# Editing a nanobody against an archaeal ParE toxin

Target, the ParE toxin of an archaeal type II toxin-antitoxin system, parDE: MEIIFSNHSRKQLNGLDARIQQKIIFTLEKFKNNQPVDIIKLKNKDEEFRIRTGNYRIQLQKVKEGFLITKIGKRENFYLVLL

Starting nanobody, numbered sequentially: EVQLVESGGGLVQPGGSLRLSCAASGRTFSDLNLAWYRQAPGKGRELVAGISSSGITLYADSVKGRFTISRDNAKNTLYLQMNSLRPEDTAVYYCVAFRLPPSYYYVNGYSLISYWGQGTLVTVSS

Computed backbone of the complex, before any changes:
């Protein structure tokens, strides 16, 4: 299972504090290795998921090779915009 | 590519200590993020501790205060000092290296790349 970043999500990741980047990267490594993570499937979206880590949310879409990371941000940014 | 070889596992009594080592070969060690995972019998793998390429550390709640992760970039070696060992620490311990491509490559989208060692068995038993 691959974890792939879009250009947008990679830019969002790079814009975060280094400690938060490390937490997100380690959370995604856990997910890649079938470890328990706080993940939900989005009911109204085809194969879309959201990982929760602290105050941050990671948007994912299932793709052929694994998962595409489409958005990373604070929970406030996700709840103000229906995704 | 990166090859990882763990060592230092064995049998220890509760309350004892062990130090695990992981020797790396291949690409430049200093730009890798590193971690220790463990897998207990009948359980999935779990993250134990991590250390970034910049030296920032992260621990599972179950090992905080007992385990210390460290790295020696000159020797291409990752360490895990395990103190106050408990029977529930019994597992195969894996050295893991992972990275994202440098940000200047992100134009094309990028995979999280991971390398795994073969594991070393730690048994904590009376």
């Amino acid at each position: 299972m691959e974890i792939i970043f879009s250009n947008h999500s990679r830019k969002q990741l790079n814009g975060l504090d280094a400690r938060i980047q490390q937490k997100i990267i380690f959370t995604l490594e856990k997910f890649k290795n079938n470890q328990p993570v706080d993940i939900i499937k989005l009911k109204n979206k085809d194969e879309e998921f959201r990982i929760r880590t602290g105050n941050y949310r990671i948007q994912l879409q299932k793709v052929k090779e694994g998962f595409l990371i489409t958005k990373i941000g604070k929970r406030e940014n996700f709840y103000l915009v229906l995704l | 590519e990166v090859q990882l070889v763990e060592s230092g596992g064995g049998l220890v009594q509760p309350g004892g200590s062990l130090r695990l080592s992981c020797a790396a070969s291949g690409r430049t060690f200093s730009d890798l993020n590193l971690a220790w995972y463990r897998q207990a019998p009948g359980k999935g793998r779990e993250l134990v501790a991590g250390i970034s390429s910049s030296g920032i550390t992260l621990y599972a709640d179950s090992v905080k205060g007992r385990f210390t992760i460290s790295r020696d970039n000159a020797k291409n070696t990752l360490y895990l000092q395990m103190n106050s060992l408990r029977p529930e620490d019994t597992a195969v311990y894996y050295c893991v290296a992972f990275r994202l491509p440098p940000s200047y490559y992100y134009v094309n989208g990028y995979s999280l790349i991971s390398y795994w060692g073969q594991g070393t068995l730690v048994t904590v038993s009376s």

All structures and binding outcomes here were computed, and none were measured.

## CDR3 along the target's N-terminal strand and helix

The first candidate changed binder Asn108 to Asp and Tyr110 to Phe. Asn108 had grazed target Asn7, while Tyr110 hydrogen-bonded backbone to backbone with target Phe5. Predicted binding was far looser than for the starting design, which remained the running best. No reliable pose emerged, and neither edit could be blamed alone.

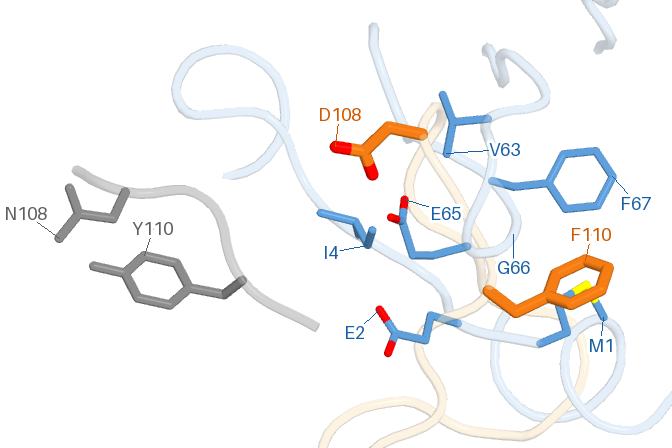
Asn108 to Asp and Tyr110 to Phe, overlaid on the earlier pose, with old side chains gray, new ones orange and target residues, including Glu2, Ile4 and Glu65, blue. The close-ups each come from a single predicted structure, whose polar contacts are dashed; the description keeps to bonds found in a majority of the models.

Next came Phe98 to Tyr with Gly109 to Met. Phe98 had rested against target helix residues Ile25, Phe26 and Glu29, and Gly109 had skimmed target Phe5. The modelled complex appeared much less stable than the running best. Its pose was uncertain; a buried hydroxyl or bulk beside the strand could have been responsible.

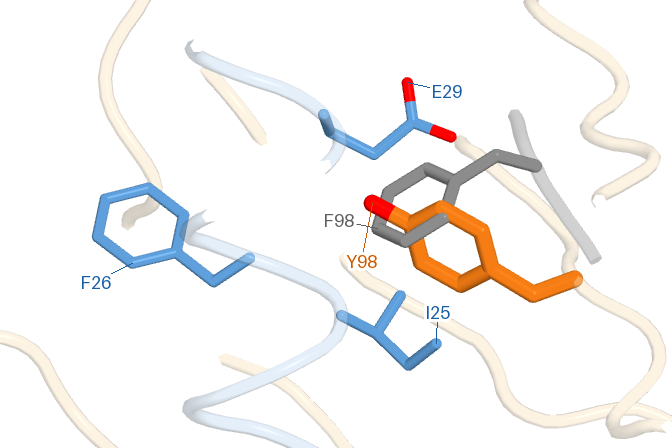
Phe98 to Tyr beside target Ile25, Phe26 and Glu29.

Ser111 to Glu replaced a binder residue in light contact with target Glu2, Ile3 and Ile4. This candidate was predicted to fall far short of the running best. It had no dependable pose, though repulsion from Glu2 was a plausible cause.

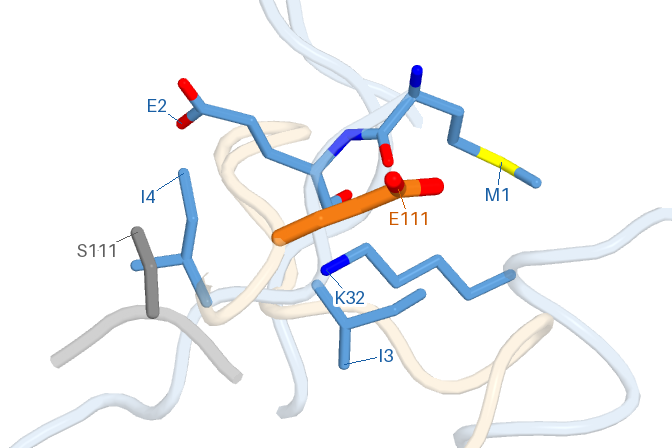
Ser111 to Glu, overlaid on the earlier pose near target Glu2, Ile3 and Ile4.

## CDR2 and CDR3 at the target's helices

In CDR2, Ile56 to Ser shortened a residue that lay against target Gln22 and hydrogen-bonded to it through the backbone. Binding was computed to be looser than for the running best. The binder could not be placed confidently, perhaps because serine offered too little nonpolar surface.

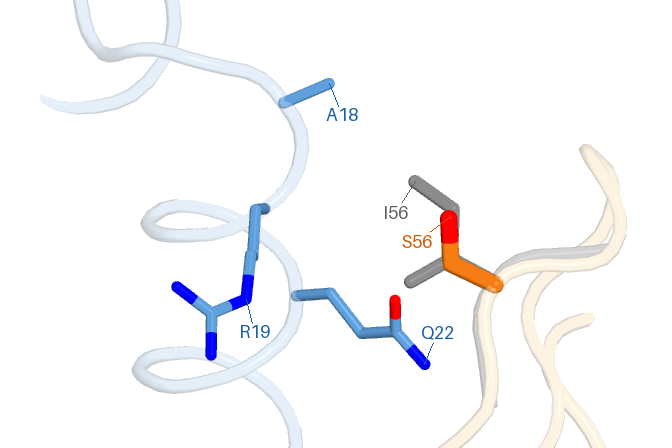
Ile56 to Ser, overlaid on the earlier pose near target Ala18, Arg19 and Gln22.

Pro101 to Ser altered a CDR3 residue that only brushed target Arg10. The modelled complex appeared more stable than the running best, and the edit was kept. Serine made no lasting contact, but binder Tyr105 now reached target Glu65 and binder Tyr106 reached target Ile4 and Leu68, while Ile56 lost its packing against target Gln22. Removing proline's ring may have let the loop settle differently.

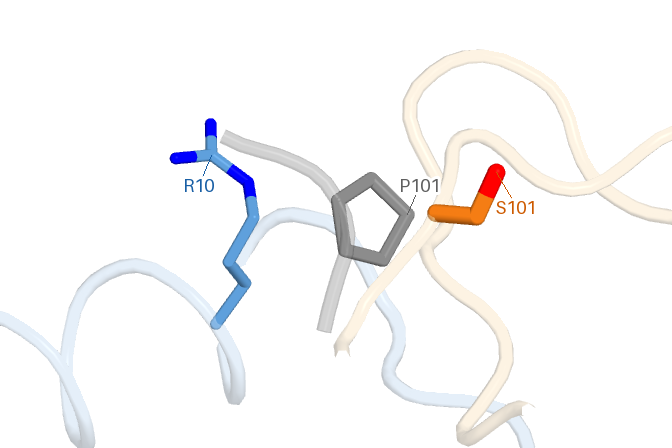
Pro101 to Ser near target Arg10.

## CDR3 around the paired strands

Gly109 to Val added a branched side chain where the binder had skimmed target Phe5, Ser6 and Asn7. In the prediction, it greatly underperformed the running best. Valine met target Ile4, but binder Leu100, Tyr106 and Leu112 lost their packing with target Ile25, Leu68 and Glu29, respectively. The extra bulk probably displaced the loop.

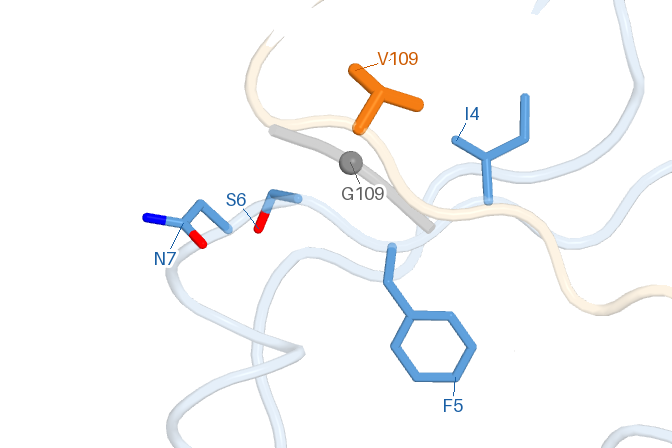
Gly109 to Val beside target Ile4, Phe5, Ser6 and Asn7.

Ile113 to Trp enlarged a binder residue that scarcely reached target Glu2 and Lys32. Predicted binding was about the same as for the running best, so isoleucine stayed. Binder Ser114 gained a hydrogen bond to target Lys32, but tryptophan remained just as peripheral, apparently finding little surface to cover.

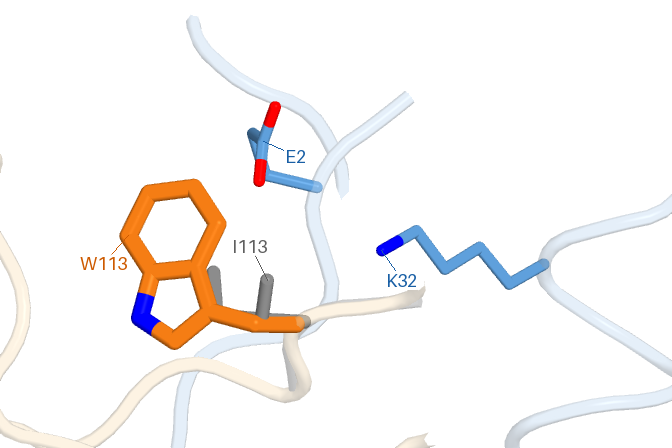
Ile113 to Trp near target Glu2 and Lys32.

Leu100 to His changed a binder side chain nestled against target Phe5 and Ile25. The computed complex appeared far less stable than the running best. No convincing pose was found; polar histidine likely suited this hydrophobic patch poorly.

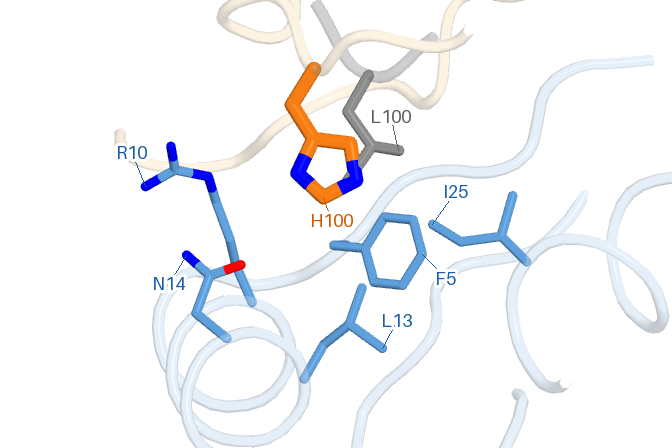
Leu100 to His among target Phe5, Arg10, Leu13 and Ile25.

Gly109 to Asp revisited the binder glycine beside target Phe5, Ser6 and Asn7. The candidate was predicted to underperform the running best. Aspartate packed against target Ile4, Phe5 and Ser6 and hydrogen-bonded to the Asn7 backbone, while binder Tyr106 and Asn108 lost their packing with target Leu68 and Asn7. As with valine, new contacts seemingly could not replace glycine's small size or flexibility.

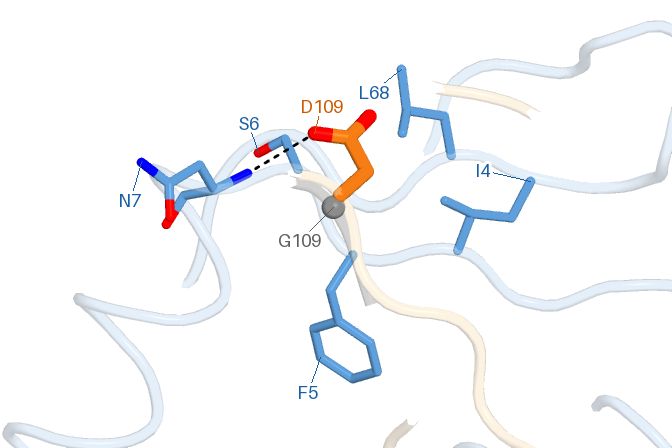
Gly109 to Asp beside target Ile4, Phe5, Ser6 and Asn7.

## Both ends of the helix face

Ile56 to Trp came together with Ser114 to Asn. In the running best, Ile56 leaned on target Ala18 and Arg19, and Ser114 hydrogen-bonded to target Glu29. Predicted binding was tighter, and both edits were carried forward.

Tryptophan spread across target Arg19, Gln22, Lys23 and Phe26. Asparagine kept the Glu29 bond, added one to target Asn33 and packed against target Lys32. The binder's own Asn33 also met target Phe26, and framework Tyr37 engaged target Asn33. Broader aromatic coverage and the amide's longer reach could each have helped, but their contributions were not separated.

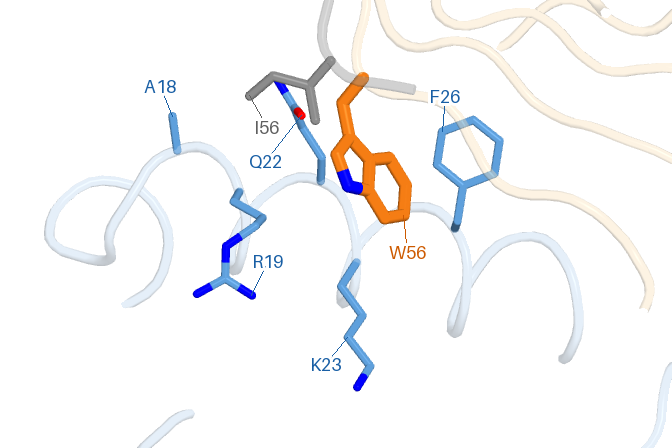
Ile56 to Trp against target Arg19, Gln22, Lys23 and Phe26.

## The middle and base of CDR3

Tyr105 to Gly removed a binder ring that lay on target Glu2, Ile4 and Glu65. The modelled complex appeared more stable than the running best, and this edit was retained too. Glycine had no persistent target contact. Binder Tyr37 gained a hydrogen bond to target Glu29, while Asn108 lost its packing on target Asn7. The local contacts did not explain the gain, though a freer loop may have seated the binder better.

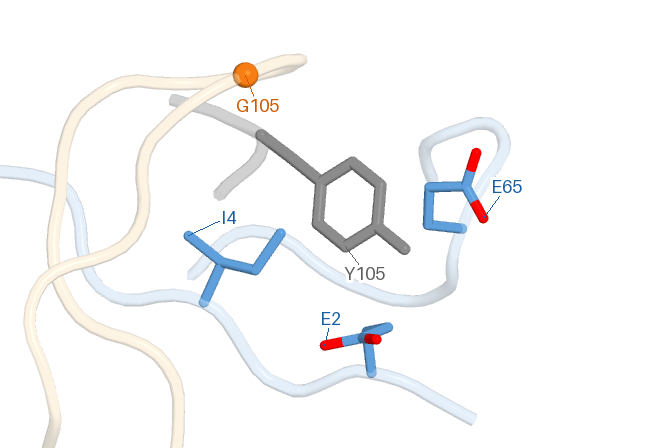
Tyr105 to Gly near target Glu2, Ile4 and Glu65.

Tyr106 to Ile replaced the neighboring ring, which rested on target Val63. The binder was expected to underperform the running best. Isoleucine only grazed target Glu65, and Tyr37 lost its bond to target Glu29. The shorter side chain probably lacked tyrosine's reach.

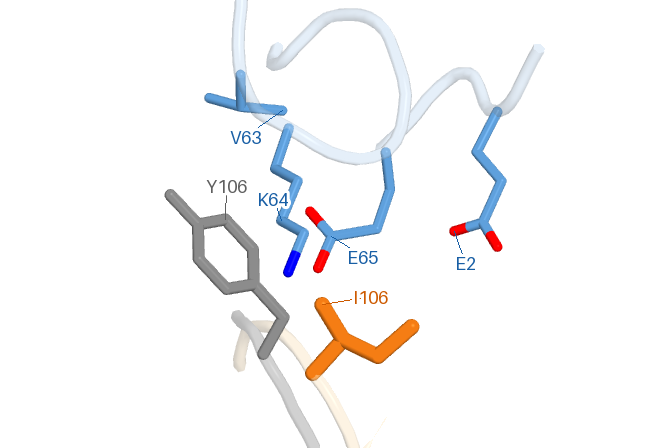
Tyr106 to Ile near target Val63, Lys64 and Glu65.

Arg99 to Asp reversed the charge of a binder residue with no stable target contact. Computed binding was far looser than for the running best. Aspartate made no lasting contact either, yet binder Asn33 left target Phe26, and Tyr37 lost its bond to target Glu29 and its packing on target Asn33. Arginine may have supported the loop's shape or the charge balance.

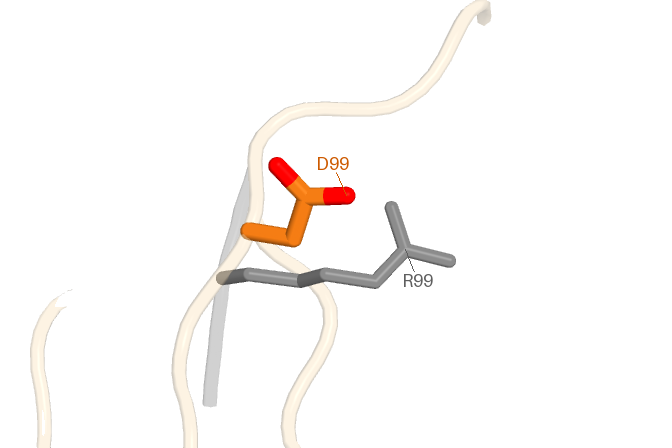
Arg99 to Asp, with no target residue close enough to draw.

## The CDRs across helix and strand

Another candidate combined Asn33 to Val, in CDR1, with Ser111 to Glu. The asparagine had touched target Phe26, and the serine had brushed target Glu2, Ile3 and Ile4. The predicted complex appeared much less stable than the running best. Valine reached target Ile25 and Phe26, but Glu111 sat against the like-charged target Glu2, and binder Tyr37 lost much of its contact. Repulsion fitted both candidates carrying Glu111, leaving valine's own effect unknown.

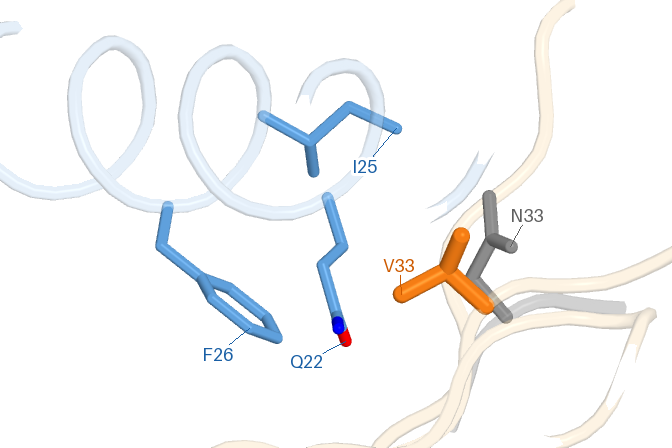
Binder Asn33 to Val near target Gln22, Ile25 and Phe26, with the old binder overlaid on the new pose.

Ser52 to Trp enlarged a CDR2 residue that both touched and hydrogen-bonded to target Gln22. The binder was predicted to trail the running best by a wide margin. Tryptophan lay against target Gln21 and Gln22 without that bond, and binder Asn33 and Tyr37 lost helix contacts. The large ring probably shifted the binder on the helix.

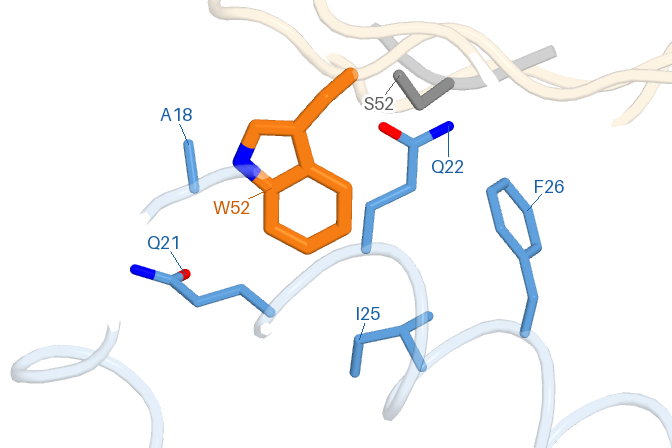
Ser52 to Trp beside target Gln21, Gln22, Ile25 and Phe26.

Trp56 to Ile and Gly105 to Tyr restored starting residues. Trp56 had covered target Arg19, Gln22 and Phe26, whereas Gly105 had no steady partner. Predicted binding was far looser than for the running best. Isoleucine touched target Ala18 and Gln22, and tyrosine regained target Glu2, Ile4 and Glu65, but binder Asn33 and Tyr37 again lost helix contacts. This agreed with the earlier gains, without isolating either reversal.

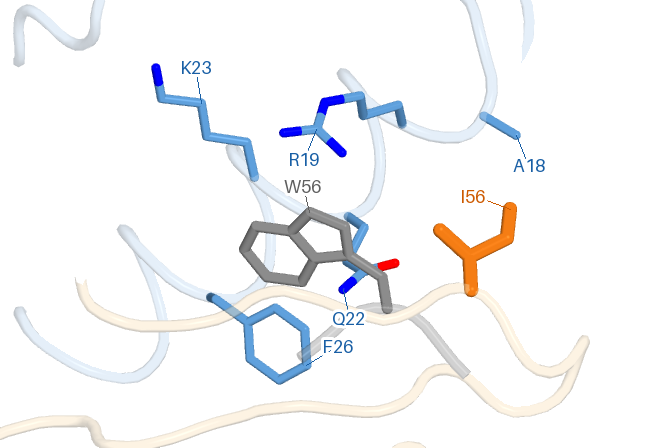
Trp56 to Ile near target Ala18, Arg19, Gln22 and Phe26.

## The whole interface

The best design overall carried Ile56 to Trp, Pro101 to Ser, Tyr105 to Gly and Ser114 to Asn. It had a confidently modelled interface and was predicted to bind far better than the start.

Final sequence: EVQLVESGGGLVQPGGSLRLSCAASGRTFSDLNLAWYRQAPGKGRELVAGISSSGWTLYADSVKGRFTISRDNAKNTLYLQMNSLRPEDTAVYYCVAFRLSPSYGYVNGYSLINYWGQGTLVTVSS

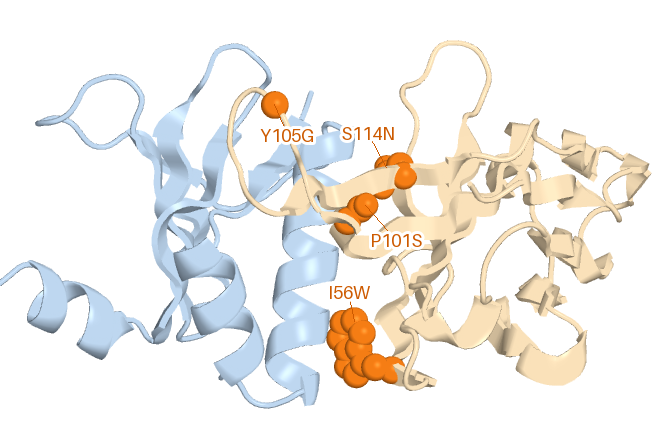
The final complex, with the target pale blue, the binder pale orange and side chains that differ from the start as orange spheres.

The predictions favored a binder that held both strand and helix. The backbones of binder Tyr110 and Leu112 paired with target Phe5 and Ile3, while hydrophobic Phe98 and Leu100 covered the patch around target Ile25. Along the helix, the favored design had a broad aromatic at binder position 56, a small hydrogen-bonding residue at 52 and an amide at 114, supported by framework Tyr37.

Within CDR3, the predictions preferred serine at 101, glycine at 105 and 109, tyrosine at 106 and arginine at 99. They disfavored an acid facing target Glu2, a polar ring at binder position 100 and added bulk at 52 or 109. New contacts at an edited residue often came at the cost of others elsewhere on the interface.